A phenylalanine in a loop sits at the centre of this site on the target, a bacterial HicA family toxin from a type II toxin-antitoxin system. The binder is an antibody Fv. All structures are predicted, and each effect comes from comparing modelled interfaces rather than from measurement.

Target: MKLPRSLSGADLVAALKRLGYQQTRQAGSHVRMTLSFPRQAHLTVPLARAIPTGTLAALIKDAATHLDTTVEDVLSKIR

Starting Fv: VH: EVQLLESGPELVRLGASVKVSCKASGYALDDYTIYWVKQSHGKSLEWIGYINSDDGITSYNQKFKGKATLTVDKSSSTAFMHLNSLTSEDSAVYYCARPDEDSTNKLWFGYWGQGTSVTVSS VL: DIVMTQAAPSVPVTPGESVSISCRSSKSEYDSLVIMYWYWFLQRPGQSPQLLIYRDEPGTSGVPDRFSGSGSGTAFTLRISKVEAEDVGVYYCMQVGGGLMTFGGGTKLDVK

Folding the sequences together gives this model.
């Protein structure tokens, strides 16, 4: 998995919104993102200026599962 | 087995409101999103919106914002759609549906209610 | 917004013939910003819609092998080989992208 060198929490939230997630609550430095299609699912995104690589990898992997697609496909939609 | 049983036909007056129910059985309601679809006579299907059954989070087709309100009641295993300020254009059959996950991890609209006919009379 | 167009409102067919039903999306599946999903449904007279095809695969077990889906970009096709009398109904395509769902206008399969 080739990750972006730097991705903020805000950038990931914006990308997840394009993919169909809604931001449903914020708790301190974290944002809950809710997906309804293709399945009911949730993610928690840290609002870091640069998301740690391991955390980013895990979030993208989970998003690919929720969206019934590949990690590569999700990565291709993140800017 | 998985079933979505909708409420019976409704004949309602212009300007009134109606509430359509969709009772889930054979599975835990809060495991799957419920989708709502409109079909006017002689016309195509239209997506109304959907609701996460676990926390009640909704998404609506812009065309139906202000017209439709989606809710769930976990205790009765029932999803609801409320339509307000009815006009003749709201006369239609209304379906609820949920995804069916098969063993290959694909997602689809595999379970549909039988449809609820709503007729708006002047 | 996505617009799904099924240009043919009706297609006549004789049992045993093969037929293709076309659907065109206003939004390409290769759009770099969204994940795109597409479906084919059959609605038989007096019945609820039933899922036939998810992308290029059967939507549920029990869909006959004579139904197949294909497509890329903005063009999607449902093929029905060796049409049977029970295949009568209206066929709808649907696309979902970024959580937005859009049905095509439907194509009636008119078995002669």
């Amino acid at each position: 998995m080739k990750l972006p060198r730097s991705l903020s929490g805000a950038d990931l939230v914006a990308a997840l919104k394009r993919l169909g997630y809604q931001q449903t609550r914020q708790a301190g430095s974290h944002v809950r993102m809710t997906l309804s299609f293709p399945r009911q699912a949730h993610l928690t995104v840290p609002l870091a200026r640069a998301i740690p690589t391991g955390t980013l990898a895990a979030l993208i992997k989970d998003a690919a599962t929720h969206l019934d697609t590949t990690v590569e496909d999700v990565l291709s939609k993140i800017r | 087995e998985v079933q979505l049983l909708e409420s019976g036909p409704e004949l309602v007056r212009l300007g009134a409101s109606v509430k359509v129910s969709c009772k889930a059985s054979g599975y835990a309601l809060d495991d799957y999103t419920i989708y709502w679809v409109k079909q006017s006579h002689g016309k195509s299907l239209e997506w109304i919106g959907y609701i996460n059954s676990d926390d009640g989070i909704t998404s609506y087709n812009q065309k139906f914002k202000g017209k439709a309100t989606l809710t769930v009641d976990k205790s009765s295993s029932t999803a609801f759609m409320h339509l307000n300020s009815l006009t003749s254009e709201d006369s239609a059959v209304y379906y609820c549906a949920r995804p069916d996950e098969d063993s290959t991890n694909k997602l689809w609209f595999g379970y549909w209610g039988q449809g609820t006919s709503v007729t708006v009379s002047s | 917004d996505i617009v799904m167009t099924q240009a043919a409102p009706s297609v006549p067919v004789t049992p045993g013939e093969s037929v293709s039903i076309s659907c065109r999306s206003s939004k390409s599946e290769y759009d770099s910003l969204v994940i795109m999903y597409w479906y084919w449904f059959l609605q038989r007279p007096g019945q609820s819609p039933q899922l036939l095809i998810y992308r290029d695969e059967p939507g549920t077990s029990g869909v006959p092998d004579r139904f197949s889906g294909s497509g890329s970009g903005t063009a999607f096709t449902l093929r029905i080989s060796k049409v049977e009398a029970e295949d009568v109904g209206v066929y709808y395509c649907m696309q979902v992208g970024g959580g937005l769902m859009t049905f095509g206008g439907g194509t009636k399969l008119d078995v002669k």

Numbering is sequential along each chain. H: and L: mark the binder's heavy and light chains, and target residues have no prefix. Both chains initially surround F37. The heavy chain also reaches S36, Q40 and the strand residues Q22, T24 and T34, while CDR-L1 meets the helical residues L19, D73 and K77. Each mutant is compared with the parent sequence, the best design so far.

L:V96->F comes out far behind in the prediction. The CDR-L3 valine rests against F37, whereas the mutant cannot be placed reliably on the target. The ring may be too bulky here.

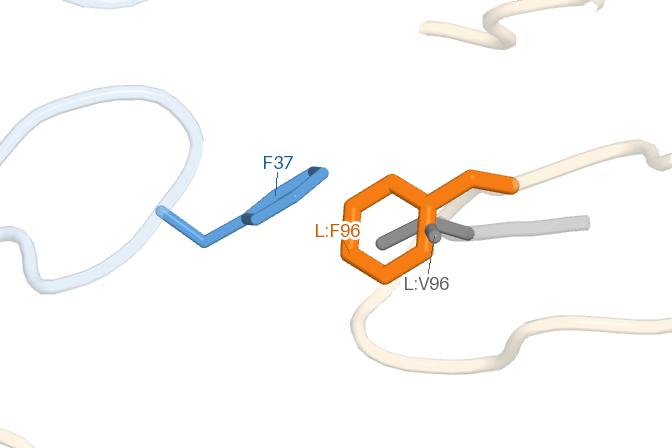
L:V96->F beside F37, with the old side chain gray, the new one orange and the target blue. In every panel, a dashed line is a polar contact in that particular model; the text counts only contacts that most of the models share.

H:S59->N leaves computed binding about level. The CDR-H2 serine only grazes Q22, and asparagine finds no lasting partner, which suggests a peripheral position. H:D54 stops packing against Q40 at no evident cost. The edit is not kept.

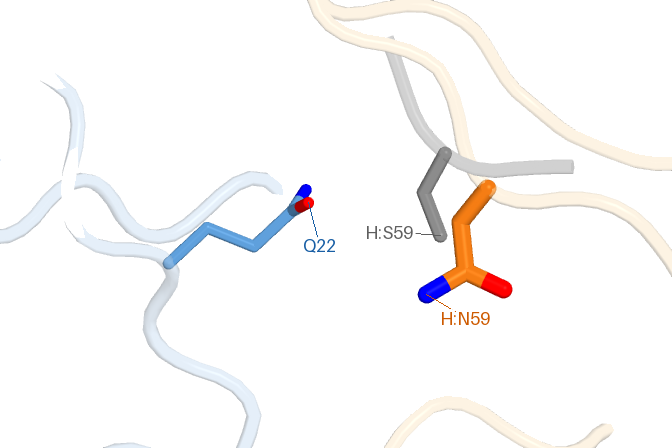
H:S59->N with target Q22.

With H:N52->S, computed binding goes down. This CDR-H2 asparagine hydrogen-bonds to S36 and the L35 backbone and lies against S36 and Q40. Serine merely brushes T34, S36 and Q40, so it is probably too short to fill the space. Farther off, L:D31 loses its backbone hydrogen bond to K77, and H:L107 its packing against R39.

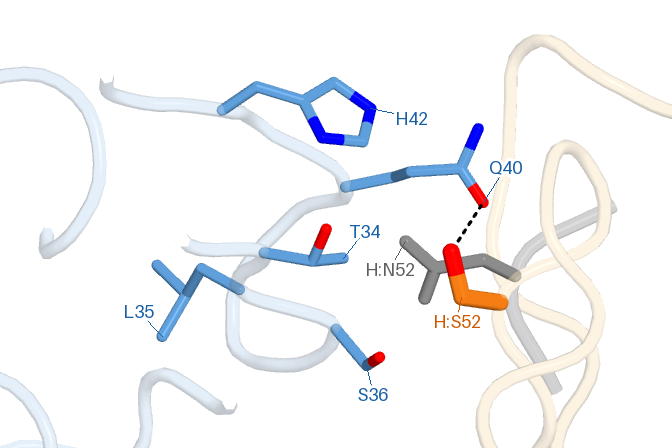
H:N52->S among target T34, L35, S36, Q40 and H42.

L:V34->G sends computed binding sharply down. The CDR-L1 valine bonds to K77 through its backbone, and the mutant has no dependable docking position. Glycine retains those backbone groups, so the likely problem is a more flexible loop that no longer holds them in place.

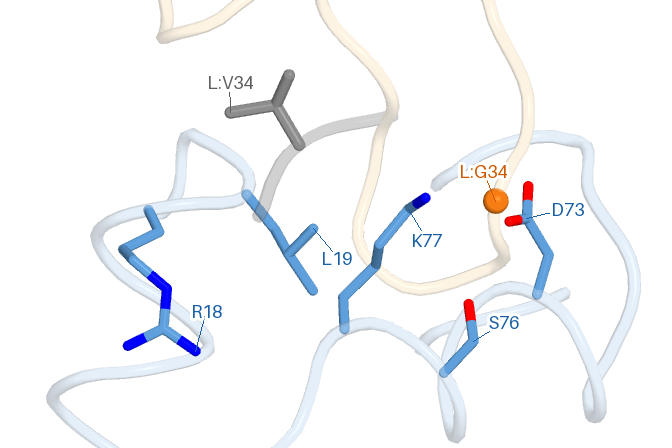
L:V34->G laid onto the parent's pose, near target R18, L19, D73, S76 and K77.

H:E101->Y roughly ties with the parent sequence in the prediction. The CDR-H3 glutamate hardly reaches R39, while tyrosine lies against P38 and R39 and hydrogen-bonds to the Q40 backbone. H:L107 gives up its own packing against R39, which may offset the gain. Glutamate stays.

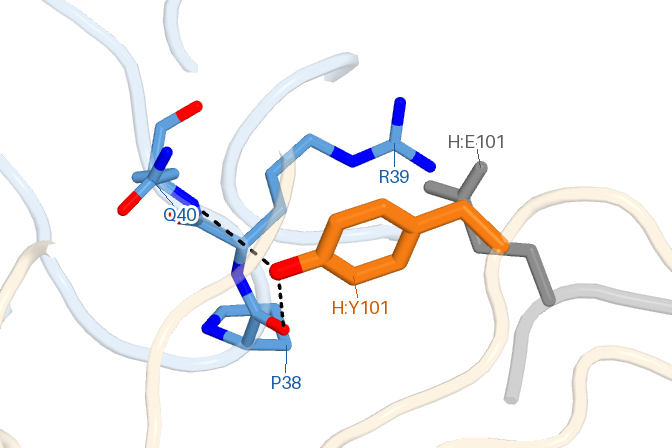
H:E101->Y with target P38, R39 and Q40.

L:V96->Y comes out behind in the prediction. Tyrosine contacts F37 as valine does, and new contacts join H:T33 to Q40 and H:K106 to D68. However, CDR-H2 loses hydrogen bonds to L35 and Q22, along with H:D54's packing against Q40. As with phenylalanine, a large ring here seems to disturb the wider fit.

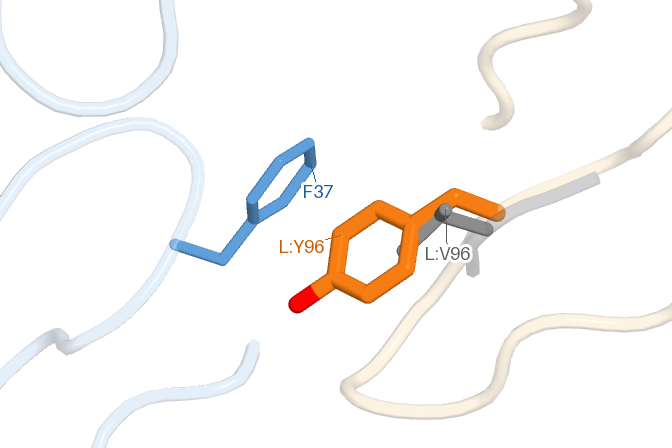
L:V96->Y next to target F37.

Computed binding hardly moves with H:Y32->F, and the parent sequence stands. Either ring at this CDR-H1 position only skims Q40, so the hydroxyl appears to contribute little.

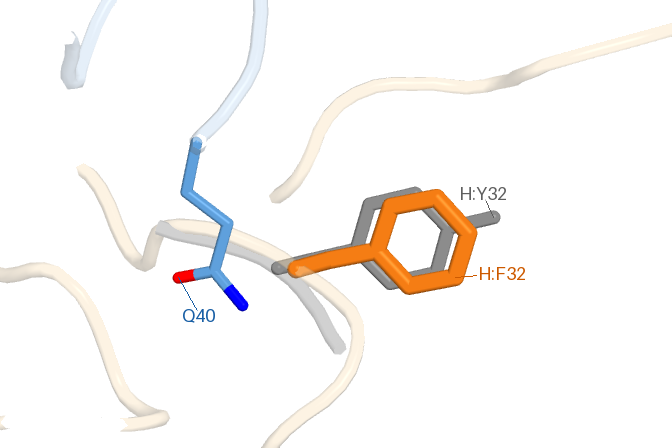
H:Y32->F near target Q40.

H:I57->Y lowers computed binding. The CDR-H2 isoleucine sits on T24 and T34, whose methyl groups suit an aliphatic neighbour, while tyrosine leans on Q22 instead. H:T33 gains hydrogen bonding to Q40, but the bonds from H:N52 to L35, H:T58 to Q22 and L:D31 to K77 disappear. The strand surface probably accommodates the smaller side chain better.

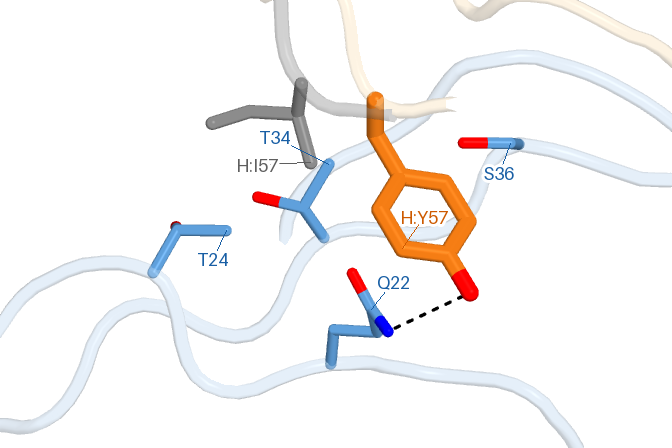
H:I57->Y with target Q22, T24, T34 and S36.

H:Y35->L + H:N52->I + H:D54->N + H:E101->M comes out ahead in the prediction and becomes the parent sequence. H:L35 has no stable contact, where tyrosine meets F37 and bonds to the S36 backbone. H:I52 exchanges asparagine's hydrogen bonds for packing against Q22 and T34. H:N54 only grazes R32, giving up aspartate's bonds to Q40 and H42, while H:M101 lies against R39, which glutamate scarcely reaches.

Around them, H:Y50 picks up F37, and H:T33 bonds to the S36 side chain and Q40 in place of the S36 backbone. H:D30 and H:S53 lose their backbone bonds to Q40. Isoleucine may supply packing that serine at the same position cannot, but no single edit can be credited.

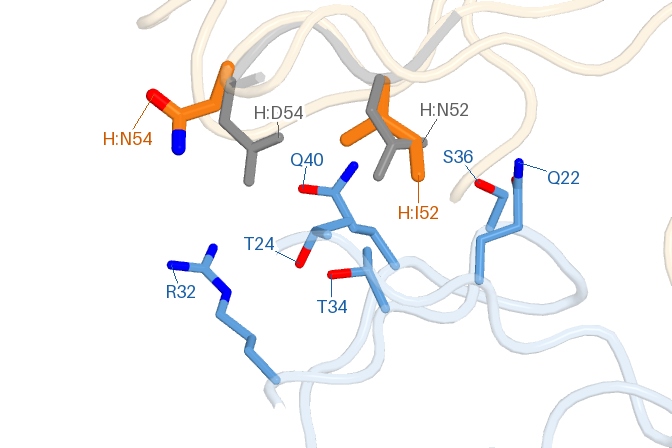
H:N52->I + H:D54->N, with the old binder laid onto the new pose, near target Q22, T24, R32, T34, S36 and Q40.

With L:Y37->I, computed binding goes up, and the edit is carried forward. The CDR-L1 tyrosine touches P38 and L67 and hydrogen-bonds to the L67 backbone. Isoleucine settles against F37 and P38, a nonpolar pair that plausibly suits a compact hydrophobic group. L:Y30 now contacts K77, and L:E29 forms a salt bridge with it, though close to the like-charged D73. These gains apparently outweigh the loss of a salt bridge between L:R55 and D68.

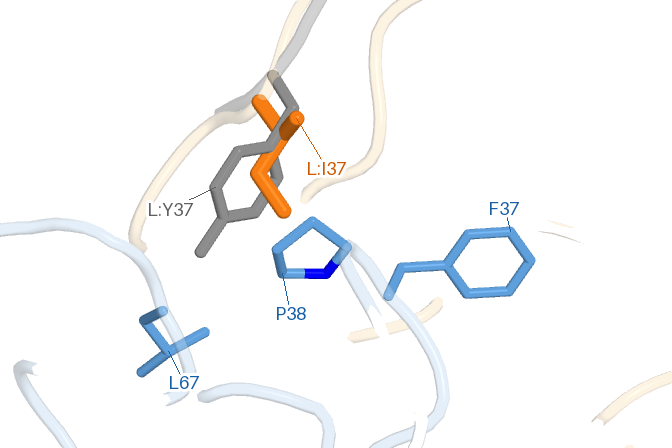
L:Y37->I with target F37, P38 and L67.

H:S59->K makes little difference to computed binding and is not retained. Lysine is long enough to lie against Q22, which serine only brushes, and L:L33 gains a backbone bond to R18. H:T58 loses its backbone bond to Q22, so the exchange looks even.

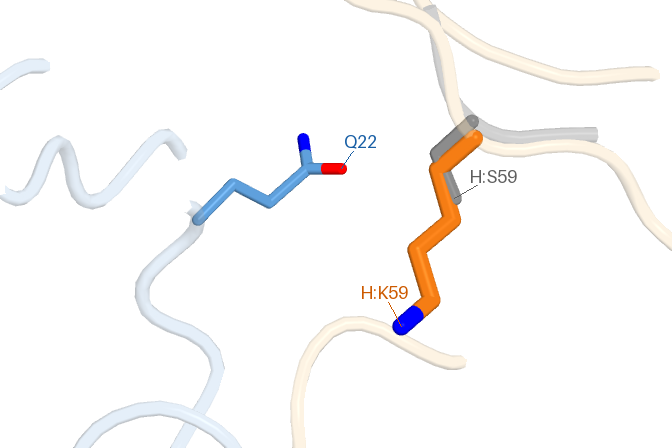
H:S59->K beside target Q22.

H:D102->E + L:V34->F + L:I35->L + L:R55->F falls far behind in the prediction. In the parent sequence, H:D102 is only marginally in reach of R39, but L:V34 bonds to K77, L:I35 nestles among L19, L67, T69 and V74, and L:R55 in CDR-L2 bonds to the backbone of L67 and D68. The mutant yields no trustworthy complex. The light-chain edits are likelier causes because they alter engaged positions, though their effects cannot be separated.

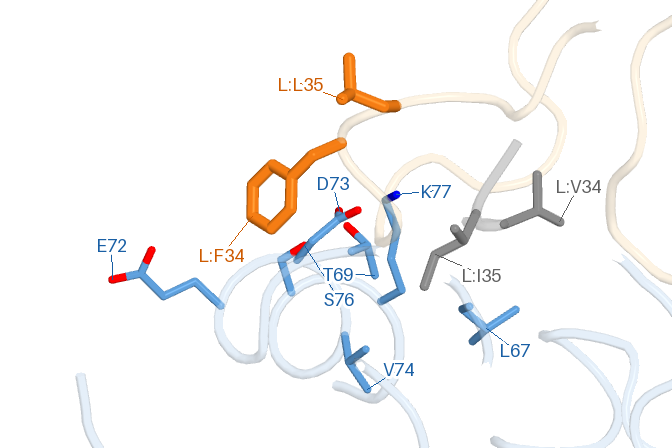
L:I35->L + L:V34->F laid onto the parent's pose, near target L67, T69, D73, V74 and K77.

For H:Y32->T + H:Y50->R + L:Y39->R + L:Y54->A, computed binding drops steeply. H:Y50 in CDR-H2 covers S36 and F37, and the framework residue L:Y54 contacts P38 and hydrogen-bonds to D68. H:Y32 only skims Q40, as L:Y39 does F37 and P38. The mutant's placement is too uncertain to read new contacts. Removing aromatic surface while bringing positive charges beside F37 is a plausible cause.

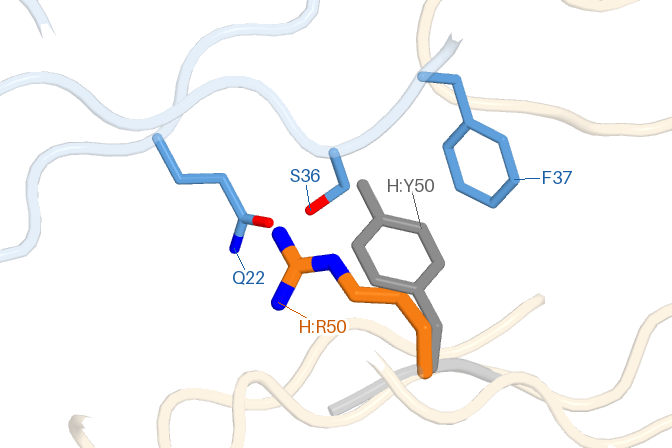
H:Y50->R laid onto the parent's pose, with target Q22, S36 and F37.

L:V34->G, now made in the current parent sequence, again comes out far behind in the prediction. The binder shifts, and glycine keeps neither the backbone bond to K77 nor any other stable contact. L:E29 loses its salt bridge to K77, and H:P99 its packing against F37. This supports the inference that valine helps hold CDR-L1 in shape.

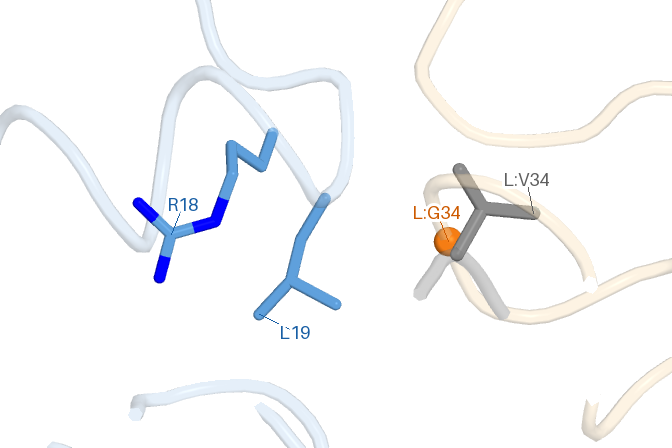
L:V34->G near target R18 and L19.

H:S103->R + L:E29->Y + L:L33->E + L:V96->Y takes computed binding down. In CDR-H3, arginine forms a salt bridge with D68, where serine only grazes R39. L:Y29 removes the charge clash with D73 but also the salt bridge to K77. L:E33, like the leucine it replaces, makes only glancing contacts, and L:Y96 still meets F37. L:S32 gains a backbone bond to K77 and L:I35 reaches D73, but L:Y30 and L:V34 let go of K77. Since L:V96->Y is unfavorable alone in the starting design, it may contribute here.

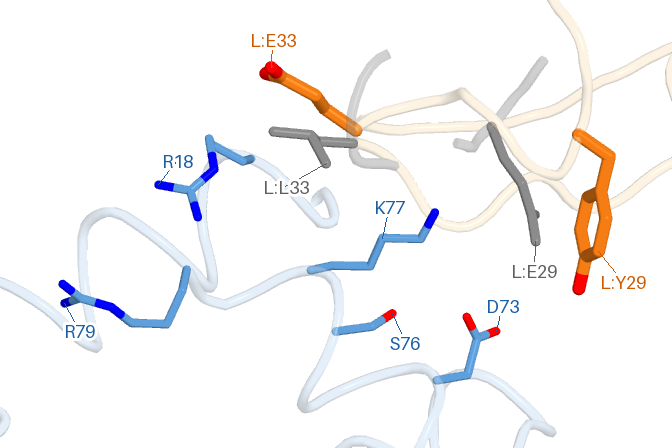
L:E29->Y + L:L33->E with target R18, D73, S76, K77 and R79.

The best design overall carries H:Y35->L + H:N52->I + H:D54->N + H:E101->M + L:Y37->I. It comes out far ahead of the start in the prediction, and its interface is modelled with moderate confidence.

Final Fv: VH: EVQLLESGPELVRLGASVKVSCKASGYALDDYTILWVKQSHGKSLEWIGYIISNDGITSYNQKFKGKATLTVDKSSSTAFMHLNSLTSEDSAVYYCARPDMDSTNKLWFGYWGQGTSVTVSS VL: DIVMTQAAPSVPVTPGESVSISCRSSKSEYDSLVIMIWYWFLQRPGQSPQLLIYRDEPGTSGVPDRFSGSGSGTAFTLRISKVEAEDVGVYYCMQVGGGLMTFGGGTKLDVK

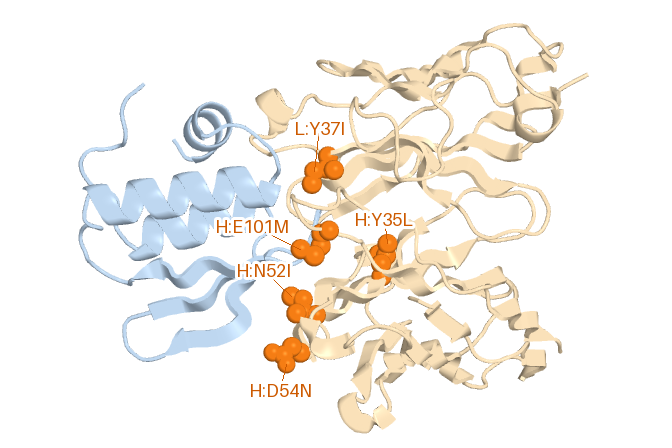
The final complex, with the target pale blue, the binder pale orange and the side chains that differ from the start as orange spheres.

For this target, the predictions favor a close-fitting hydrophobic cradle around F37 and P38. It uses compact aliphatic side chains at L:I37 and L:V96, supported by H:Y50, H:P99, H:F109, L:Y54 and L:M101. On the strands, they favor medium-sized branched residues, namely H:I57 and, as part of a combined change, H:I52. Hydrogen-bonding side chains line the edges, with H:T33 at S36 and Q40, and L:Y54 and L:R55 at D68. On the helical side, the favored CDR-L1 keeps L:V34 presenting its backbone to K77, an acidic L:E29 near that lysine, and a hydrophobic L:I35 against L19 and V74.

The predictions argue against aromatic rings in place of L:V96 or H:I57, glycine in place of L:V34, and serine at heavy position 52. They also disfavor replacing the tyrosines around the F37 loop together. Extra contacts at the rim, such as lysine at heavy position 59 or tyrosine at heavy position 101, bring no computed gain when an existing contact is lost in exchange.